The target is the large ribosomal RNA subunit accumulation protein YceD.

Target sequence: MKQGIPDTIKLFRFASRSLTFSQRYQVKDLPRISKLLSNQDSTVDVKLSFNLEEGKIPCIKGEIKLDAALTCQRCLDEVSLHLQPKFQLAFLQNEQQGETLSASFETILNTDEEFSTIEFITDEVLIVIPMTPMHKHKCASYQDTQPINQQKRENPFAILQQLKNTTKE

Starting binder sequence: NPSPEAREKRRRMLMRELRRLTVRFMEATAEFAEMLASGQSSDQELRDAFQEVVDYYRQIQEVLAQL

Predicted structure:
């Protein structure tokens, strides 16, 4: 029987047992992500592996995949990004524990033993979303001013990015 | 005397935390703005939502102070 990722991460317990999980989420079930995306039909594929490093340091190795439909900050049309963040996190009680860890680990201090899986995944996705998403190809580099208040707002970050663009005038 | 490697590791940790807090600050700010625009929130709900904005701002300041 395949099991998805439990709703609560039990950090040391999962790490001491070297557990590995895999789950496909629907974007509509991840509210903080769905607010940013114009397409609610996408999925978020998550793989998490738990381990103890040096026999005592809980670590999460993870990979997340999603296609994010965002607003291009150059032309204001939709841009699709394929996001595939990979991370290797070590959860420390103090910085001294991390002195012998490989540089490939990013470290986090003072994490609770239990925390929400969805909040963890969401934070990992949101920190890799670019502040100014743009098409890779050349599109309109700027437009004659249209009042910003005529554009529909789909997420809070688009509003802030639009304000950034108005200072060029 | 911390090594260059130890200083870089600490900086990466702080910059990662700063990014997470900044995302959450922006989300809290947008939620407060939406509540104001809707006019459907009680005064206490507005104060609570704004307190969350203030709390994230303070956390960002604390991280910046450690850089």
């Amino acid at each position: 029987m395949k099991q998805g990722i439990p709703d609560t991460i039990k950090l040391f317990r999962f790490a001491s047992r070297s557990l590995t999980f895999s789950q496909r989420y629907q974007v509509k079930d991840l509210p903080r992500i769905s607010k940013l995306l114009s397409n609610q039909d996408s999925t978020v594929d998550v793989k998490l592996s738990f381990n103890l490093e040096e026999g005592k340091i809980p670590c999460i190795k993870g990979e997340i995949k999603l296609d994010a439909a965002l607003t291009c900050q150059r032309c204001l049309d939709e841009v699709s990004l394929h996001l595939q963040p990979k991370f290797q996190l070590a959860f420390l009680q103090n910085e001294q524990q991390g002195e012998t860890l490989s540089a490939s680990f990013e470290t986090i201090l003072n994490t609770d033993e239990e925390f929400s899986t969805i909040e963890f995944i969401t934070d990992e996705v949101l920190i890799v979303i670019p502040m100014t998403p743009m098409h890779k190809h050349k599109c309109a580099s700027y437009q004659d001013t249209q009042p910003i208040n005529q554009q529909k707002r789909e997420n809070p970050f688009a509003i802030l990015q639009q304000l950034k663009n108005t200072t060029k005038e | 005397n911390p090594s260059p490697e130890a200083r870089e590791k600490r900086r990466r940790m702080l910059m990662r935390e700063l990014r997470r807090l900044t995302v959450r600050f922006m989300e809290a700010t947008a939620e407060f703005a939406e509540m104001l625009a809707s006019g459907q929130s009680s005064d206490q709900e507005l104060r609570d939502a704004f307190q969350e904005v203030v709390d994230y701002y303070r956390q960002i300041q604390e991280v910046l102070a450690q850089l």

The structures and binding effects described here, however plausible, are computed predictions and have not been measured.

Q: What's the predicted binding verdict on mutating lysine 9 to phenylalanine, in the binder's first helix?

A: Unfavorable: weaker binding. Lys9 hydrogen-bonds to the target's backbone at Gly98 and Leu101. Phenylalanine rests against the target's Leu92, Glu95, Gly98 and Thr107, but its ring cannot donate those bonds, which probably matter more.

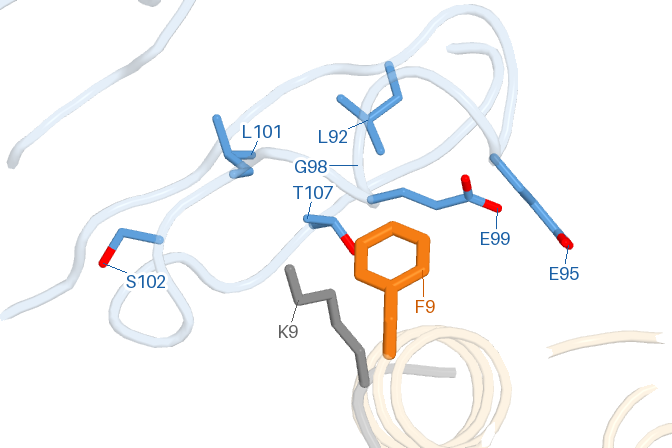
Lysine 9 to phenylalanine near the target's Gly98 and Leu101, with the old side chain gray, the new one orange and target residues blue. Here and below, any dashes link polar atoms that lie close in one sampled model; the description keeps to bonds found in a majority of the models.

Q: Could you assess whether lysine in place of arginine 16, along the same helix, makes a better or worse binder?

A: A worse one, by prediction. Either residue touches the target's Leu89 and forms salt bridges with Glu106 and Glu124, so the contacts don't explain the loss.

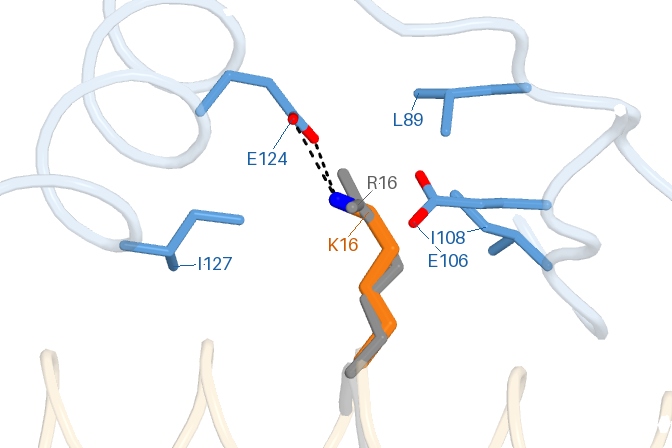
Arginine 16 to lysine near the target's Glu106 and Glu124.

Q: Is the design with lysine 9 to glutamate and arginine 10 to isoleucine predicted to improve on the baseline, still the starting binder?

A: No, a large step backward, with no reliable placement on the target. Glutamate cannot donate Lys9's hydrogen bonds, and isoleucine cannot replace Arg10's salt bridge to the target's Glu95. Either could be responsible.

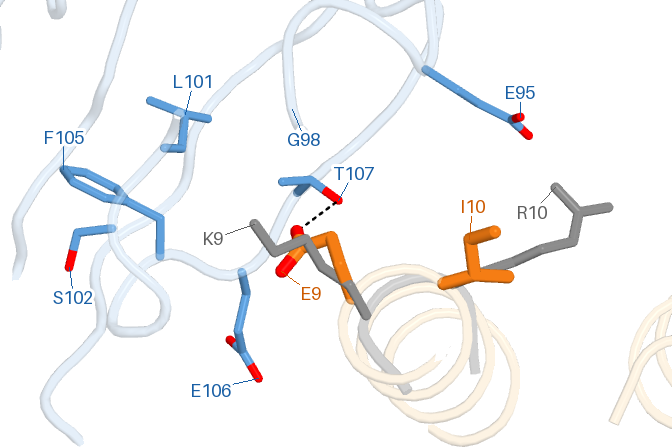
Lysine 9 to glutamate and arginine 10 to isoleucine near the target's Glu95, Gly98 and Leu101.

Q: Does mutating arginine 16 to glutamine and glutamate 27 to histidine weaken binding?

A: Yes, predicted binding falls sharply, and the binding position becomes uncertain. These first-helix mutations remove charges that pair with the target, Arg16 with Glu106 and Glu124, and Glu27 with Arg32, which may explain the fall.

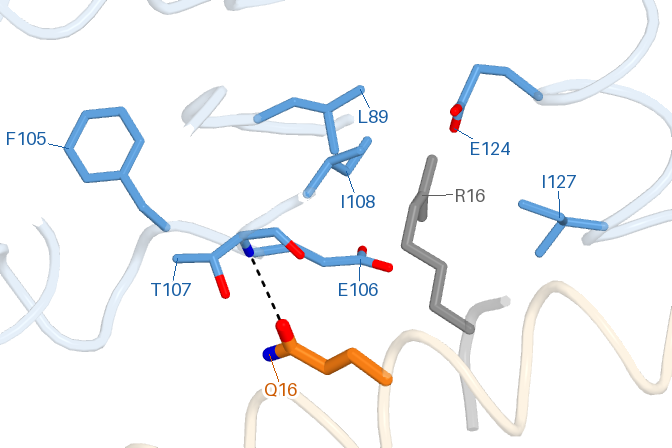
Arginine 16 to glutamine near the target's Glu106 and Glu124.

Q: What's the verdict on arginine 20 to tryptophan, glutamate 27 to aspartate and alanine 30 to methionine, all in the first helix?

A: Unfavorable: weaker predicted binding, without a dependable pose. Tryptophan cannot keep Arg20's salt bridge to the target's Asp123, and the shorter aspartate may struggle to reach its Arg32. Ala30 has no steady contact to lose. No single cause can be identified.

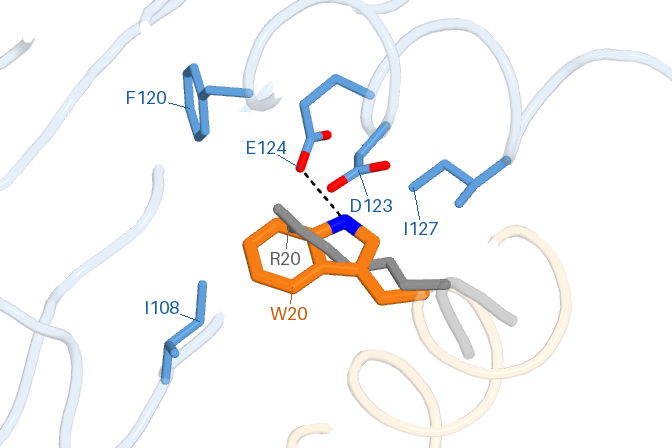
Arginine 20 to tryptophan near the target's Asp123 and Ile127.

Q: Do arginine 20 to tyrosine, threonine 22 to isoleucine and valine 54 to isoleucine make a better or worse binder?

A: A better one, by prediction, and this design becomes the baseline. Tyr20 gives up the salt bridge but lies against the target's Ile108, Asp123, Glu124 and Ile127, and hydrogen-bonds to Glu124. A ring with a hydroxyl plausibly suits this partly greasy, partly acidic patch. Neither Ile22 nor the second helix's Ile54 steadily touches the target here, though their contributions cannot be excluded.

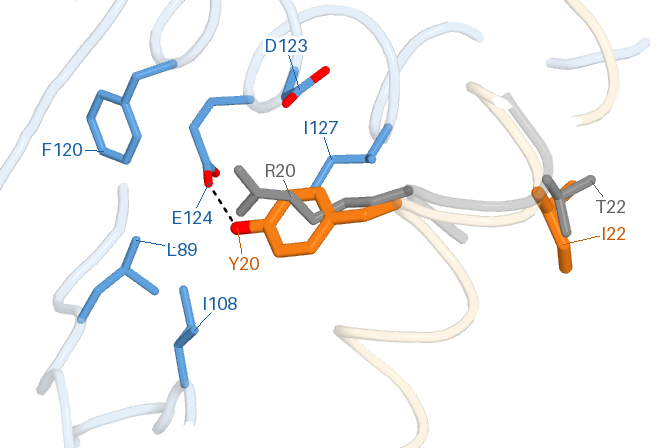
Arginine 20 to tyrosine and threonine 22 to isoleucine, with the target's Ile108, Glu124 and Ile127.

Q: Are lysine 9 to glutamate, glutamate 31 to methionine and alanine 33 to leucine, all in the first helix, predicted to improve on this baseline?

A: No, they are a major setback. Lys9's hydrogen bonds to the target's backbone, now including Glu99, give way to a faint touch on Thr107, and the binder's Arg12 loses its bond to the target's Ala103. Met31 merely grazes the target's Lys35, and Leu33 its Leu160 and Leu163. Losing the backbone bonds is a likely, though unisolated, cause.

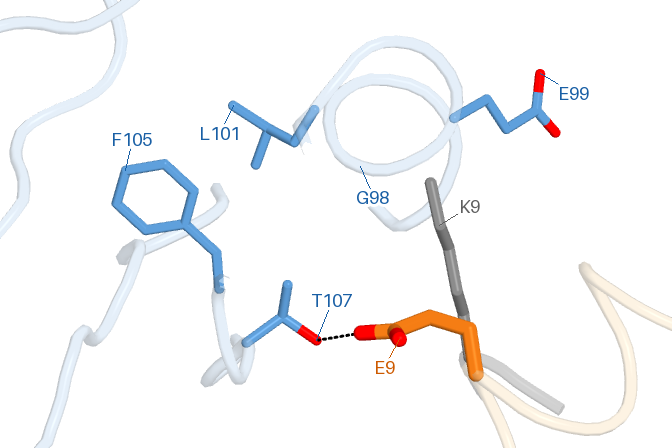
Lysine 9 to glutamate near the target's Gly98, Glu99 and Leu101.

Q: Does combining lysine 9 to glycine, arginine 24 to leucine and glutamate 34 to arginine weaken binding?

A: Yes, severely in the prediction, which finds no trustworthy pose. Glycine removes Lys9's bonding side chain and can loosen a helix. Farther along that helix, leucine forfeits Arg24's salt bridges to the target's Glu119 and Asp123, while the original Glu34 only brushes its Lys164. The effects cannot be separated.

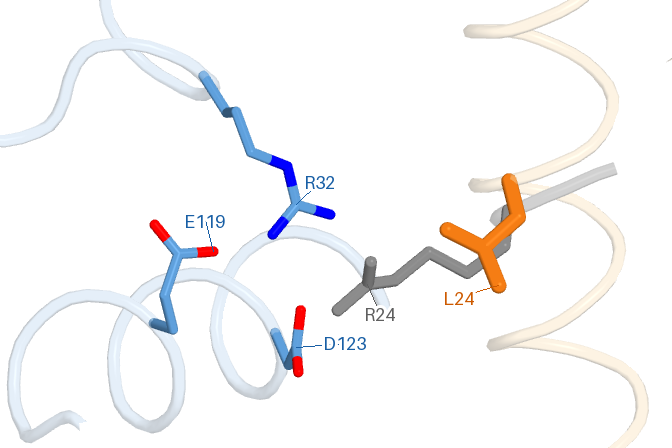
Arginine 24 to leucine near the target's Arg32, Glu119 and Asp123.

Q: What's the verdict on methionine 13 to leucine, in the first helix?

A: Indifferent: no real change in predicted binding, so the baseline stays. Met13 touches the target's Glu95 and Leu109, while leucine keeps only Leu109. Methionine's uncharged contact with Glu95 apparently adds little.

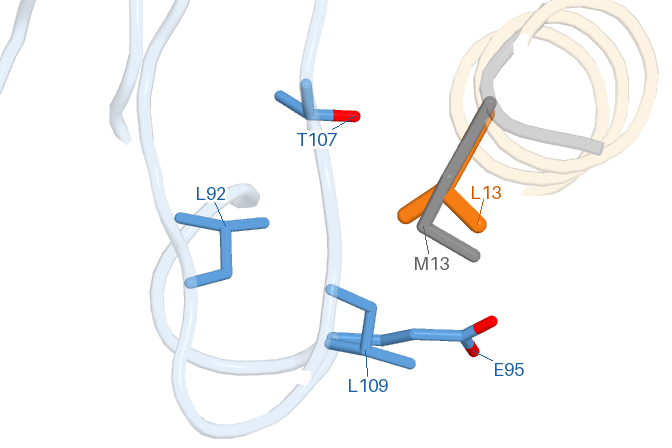
Methionine 13 to leucine near the target's Glu95 and Leu109.

Q: Would methionine 13 to arginine with methionine 26 to arginine give a better or worse binder?

A: A better one, as modelled, and both mutations join the baseline. Arg13 lays its long chain against the target's Thr107 and Leu109 and adds a salt bridge to Glu95. Farther along the helix, Arg26 keeps methionine's contact with the target's Met131 but loses Leu160. The new charge pair is an appealing explanation, although neither mutation is tested alone.

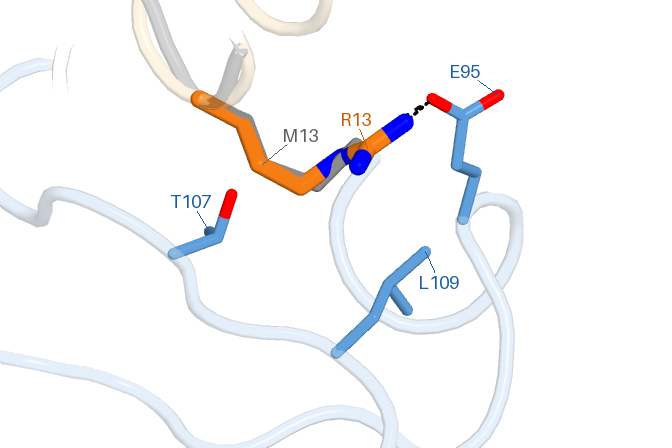
Methionine 13 to arginine beside the target's Glu95, Thr107 and Leu109.

Q: Is lysine 9 to arginine predicted to improve on the new baseline?

A: No, it is roughly equal and is not kept. Arginine still hydrogen-bonds to the target's backbone at Gly98 and Leu101, trading the Glu99 bond for packing against Gly98. Either positively charged donor seems to serve.

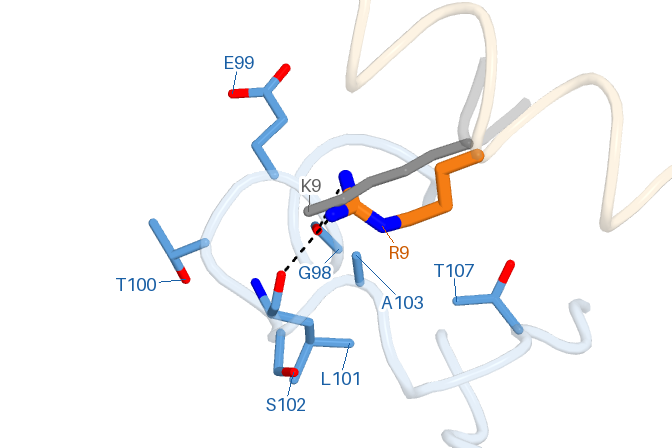
Lysine 9 to arginine near the target's Gly98, Glu99 and Leu101.

Q: Does mutating arginine 13 to isoleucine and tyrosine 20 to leucine weaken binding?

A: Yes, by a wide predicted margin. Ile13 still touches the target's Thr107 and Leu109 but loses Glu95. Leu20 keeps the target's Asp123 and Ile127 but loses Ile108 and the hydrogen bond to Glu124. Hydrophobic contact alone seems a poor substitute for this pair's polar tips.

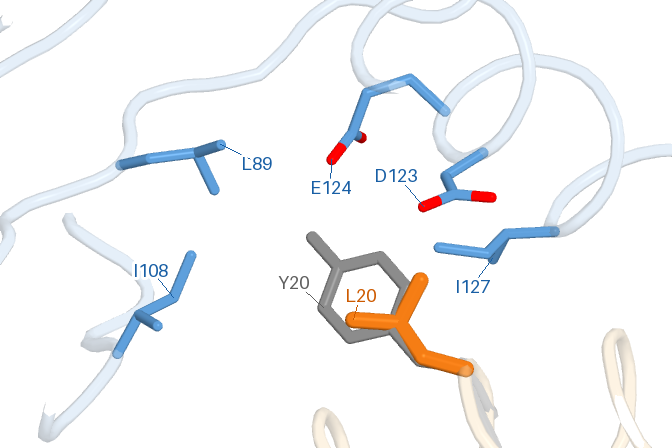
Tyrosine 20 to leucine near the target's Ile108, Glu124 and Ile127.

Q: What's the verdict on arginine 10 to asparagine with arginine 13 to phenylalanine?

A: Strongly unfavorable: much weaker predicted binding. Asn10 makes no steady contact, and Phe13 retains only the target's Thr107 and Leu109, so neither pairs with Glu95. The binder's Tyr20 also loses its hold on the target's Ile108, Glu124 and Ile127, suggesting that the disturbance spreads along the helix.

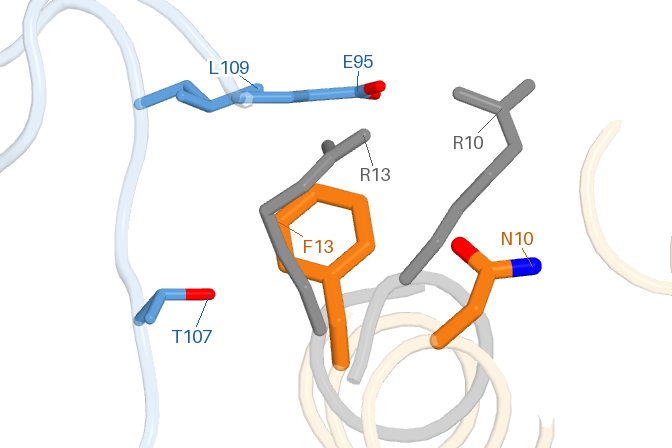
Arginine 10 to asparagine and arginine 13 to phenylalanine near the target's Glu95.

Q: Could you judge whether lysine 9 to arginine with tyrosine 20 to arginine makes a better or worse binder?

A: A worse one, by prediction. Arg9 again bonds to the target's backbone. Arg20 restores the salt bridge to the target's Asp123 but gives up tyrosine's packing and hydrogen bond. Since Arg9 alone changes little, losing tyrosine is the likely cause.

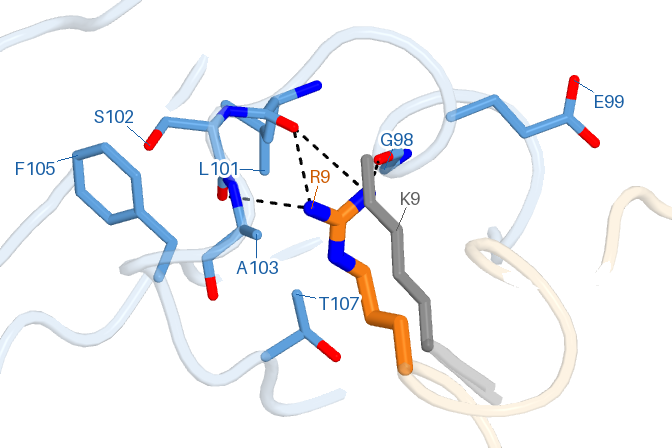
Lysine 9 to arginine near the target's Gly98, Leu101 and Ser102.

Q: Is glutamate 27 to tryptophan predicted to improve on the baseline?

A: No, it is a long step backward. The ring leans on the target's Arg32 and Lys35, but the salt bridge to Arg32 is gone. The binder's Tyr20 and Arg24 also lose the target's Ile108 and Glu119, respectively. This basic patch appears to prefer a negative charge to bulk.

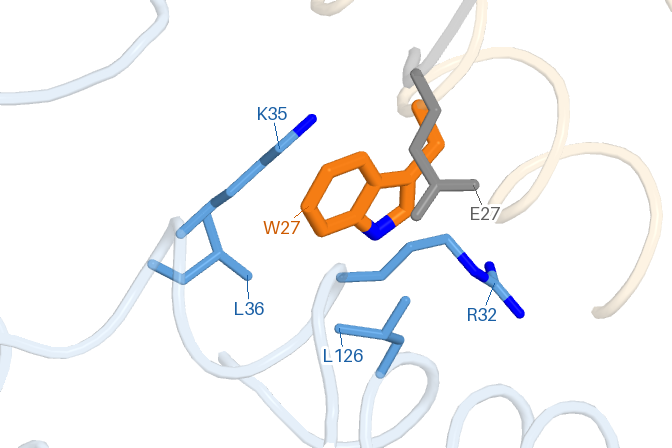
Glutamate 27 to tryptophan near the target's Arg32 and Lys35.

Q: Does arginine 24 to glutamate, together with glutamate 27 to tryptophan, weaken binding?

A: Yes, predicted binding is far weaker, with no convincing pose. Glu24 would bring a negative charge toward the target's Glu119 and Asp123, Arg24's salt-bridge partners. However, Trp27 is already very costly alone, so glutamate's share is unknown.

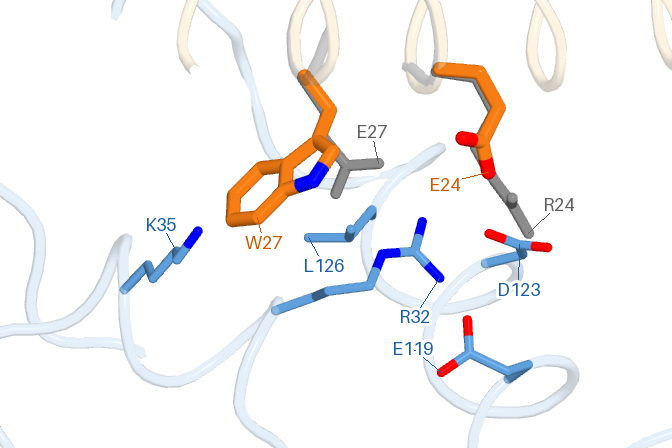
Arginine 24 to glutamate and glutamate 27 to tryptophan, laid onto the baseline's pose near the target's Arg32, Glu119 and Asp123.

Q: What's the verdict on arginine 24 to tryptophan by itself?

A: Favorable: stronger predicted binding, and the mutation is kept. Arg24 pairs with the target's Glu119 and Asp123 but also sits against the like-charged Arg32. Tryptophan instead packs against Asp123 and hydrogen-bonds to it. Relieving the repulsion while holding Asp123 may outweigh the lost salt bridges.

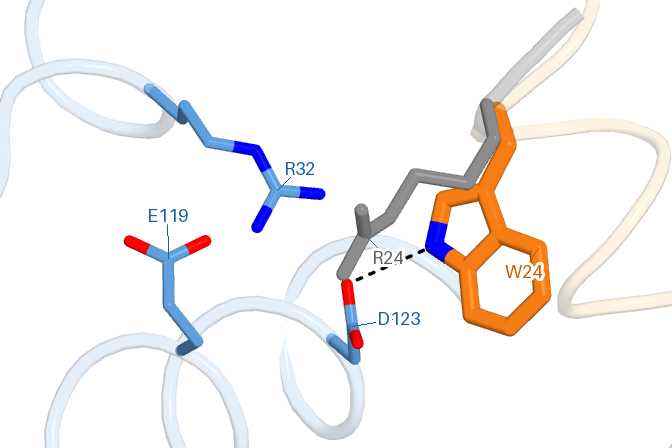
Arginine 24 to tryptophan near the target's Arg32, Glu119 and Asp123.

This last design is the best overall, with a confidently modelled interface and far stronger predicted binding than the start. It carries the new residues Arg13, Tyr20, Ile22, Trp24, Arg26 and Ile54.

Final binder sequence: NPSPEAREKRRRRLMRELRYLIVWFREATAEFAEMLASGQSSDQELRDAFQEVIDYYRQIQEVLAQL

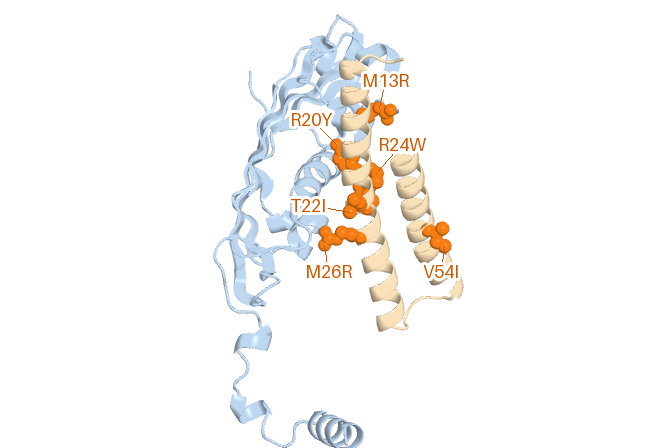
The final complex, with the target pale blue, the binder pale orange and the mutated side chains as orange spheres.

The predictions favor a helix that begins with positive side chains. Binder position 9 needs lysine or arginine to bond to the target's backbone around Gly98 and Leu101, while Arg12 bonds to the target's Ala103. Arginines at 10 and 13 pair with the target's Glu95, and at 16 arginine suits its Glu106 and Glu124 better than lysine does.

Farther along, the predictions favor aromatic hydrogen-bond donors: Tyr20 for the target's Ile108, Ile127 and Glu124, and Trp24 for its Asp123. The binder's Arg19, Ile22 and Val23 add packing on the target's Ile127, Met131 and Leu126, and Glu27 answers the target's Arg32. They argue against trading the polar contacts at 9 or 27 for bulk, stripping away Glu95's charged partners, or keeping arginine at 24 beside the target's Arg32.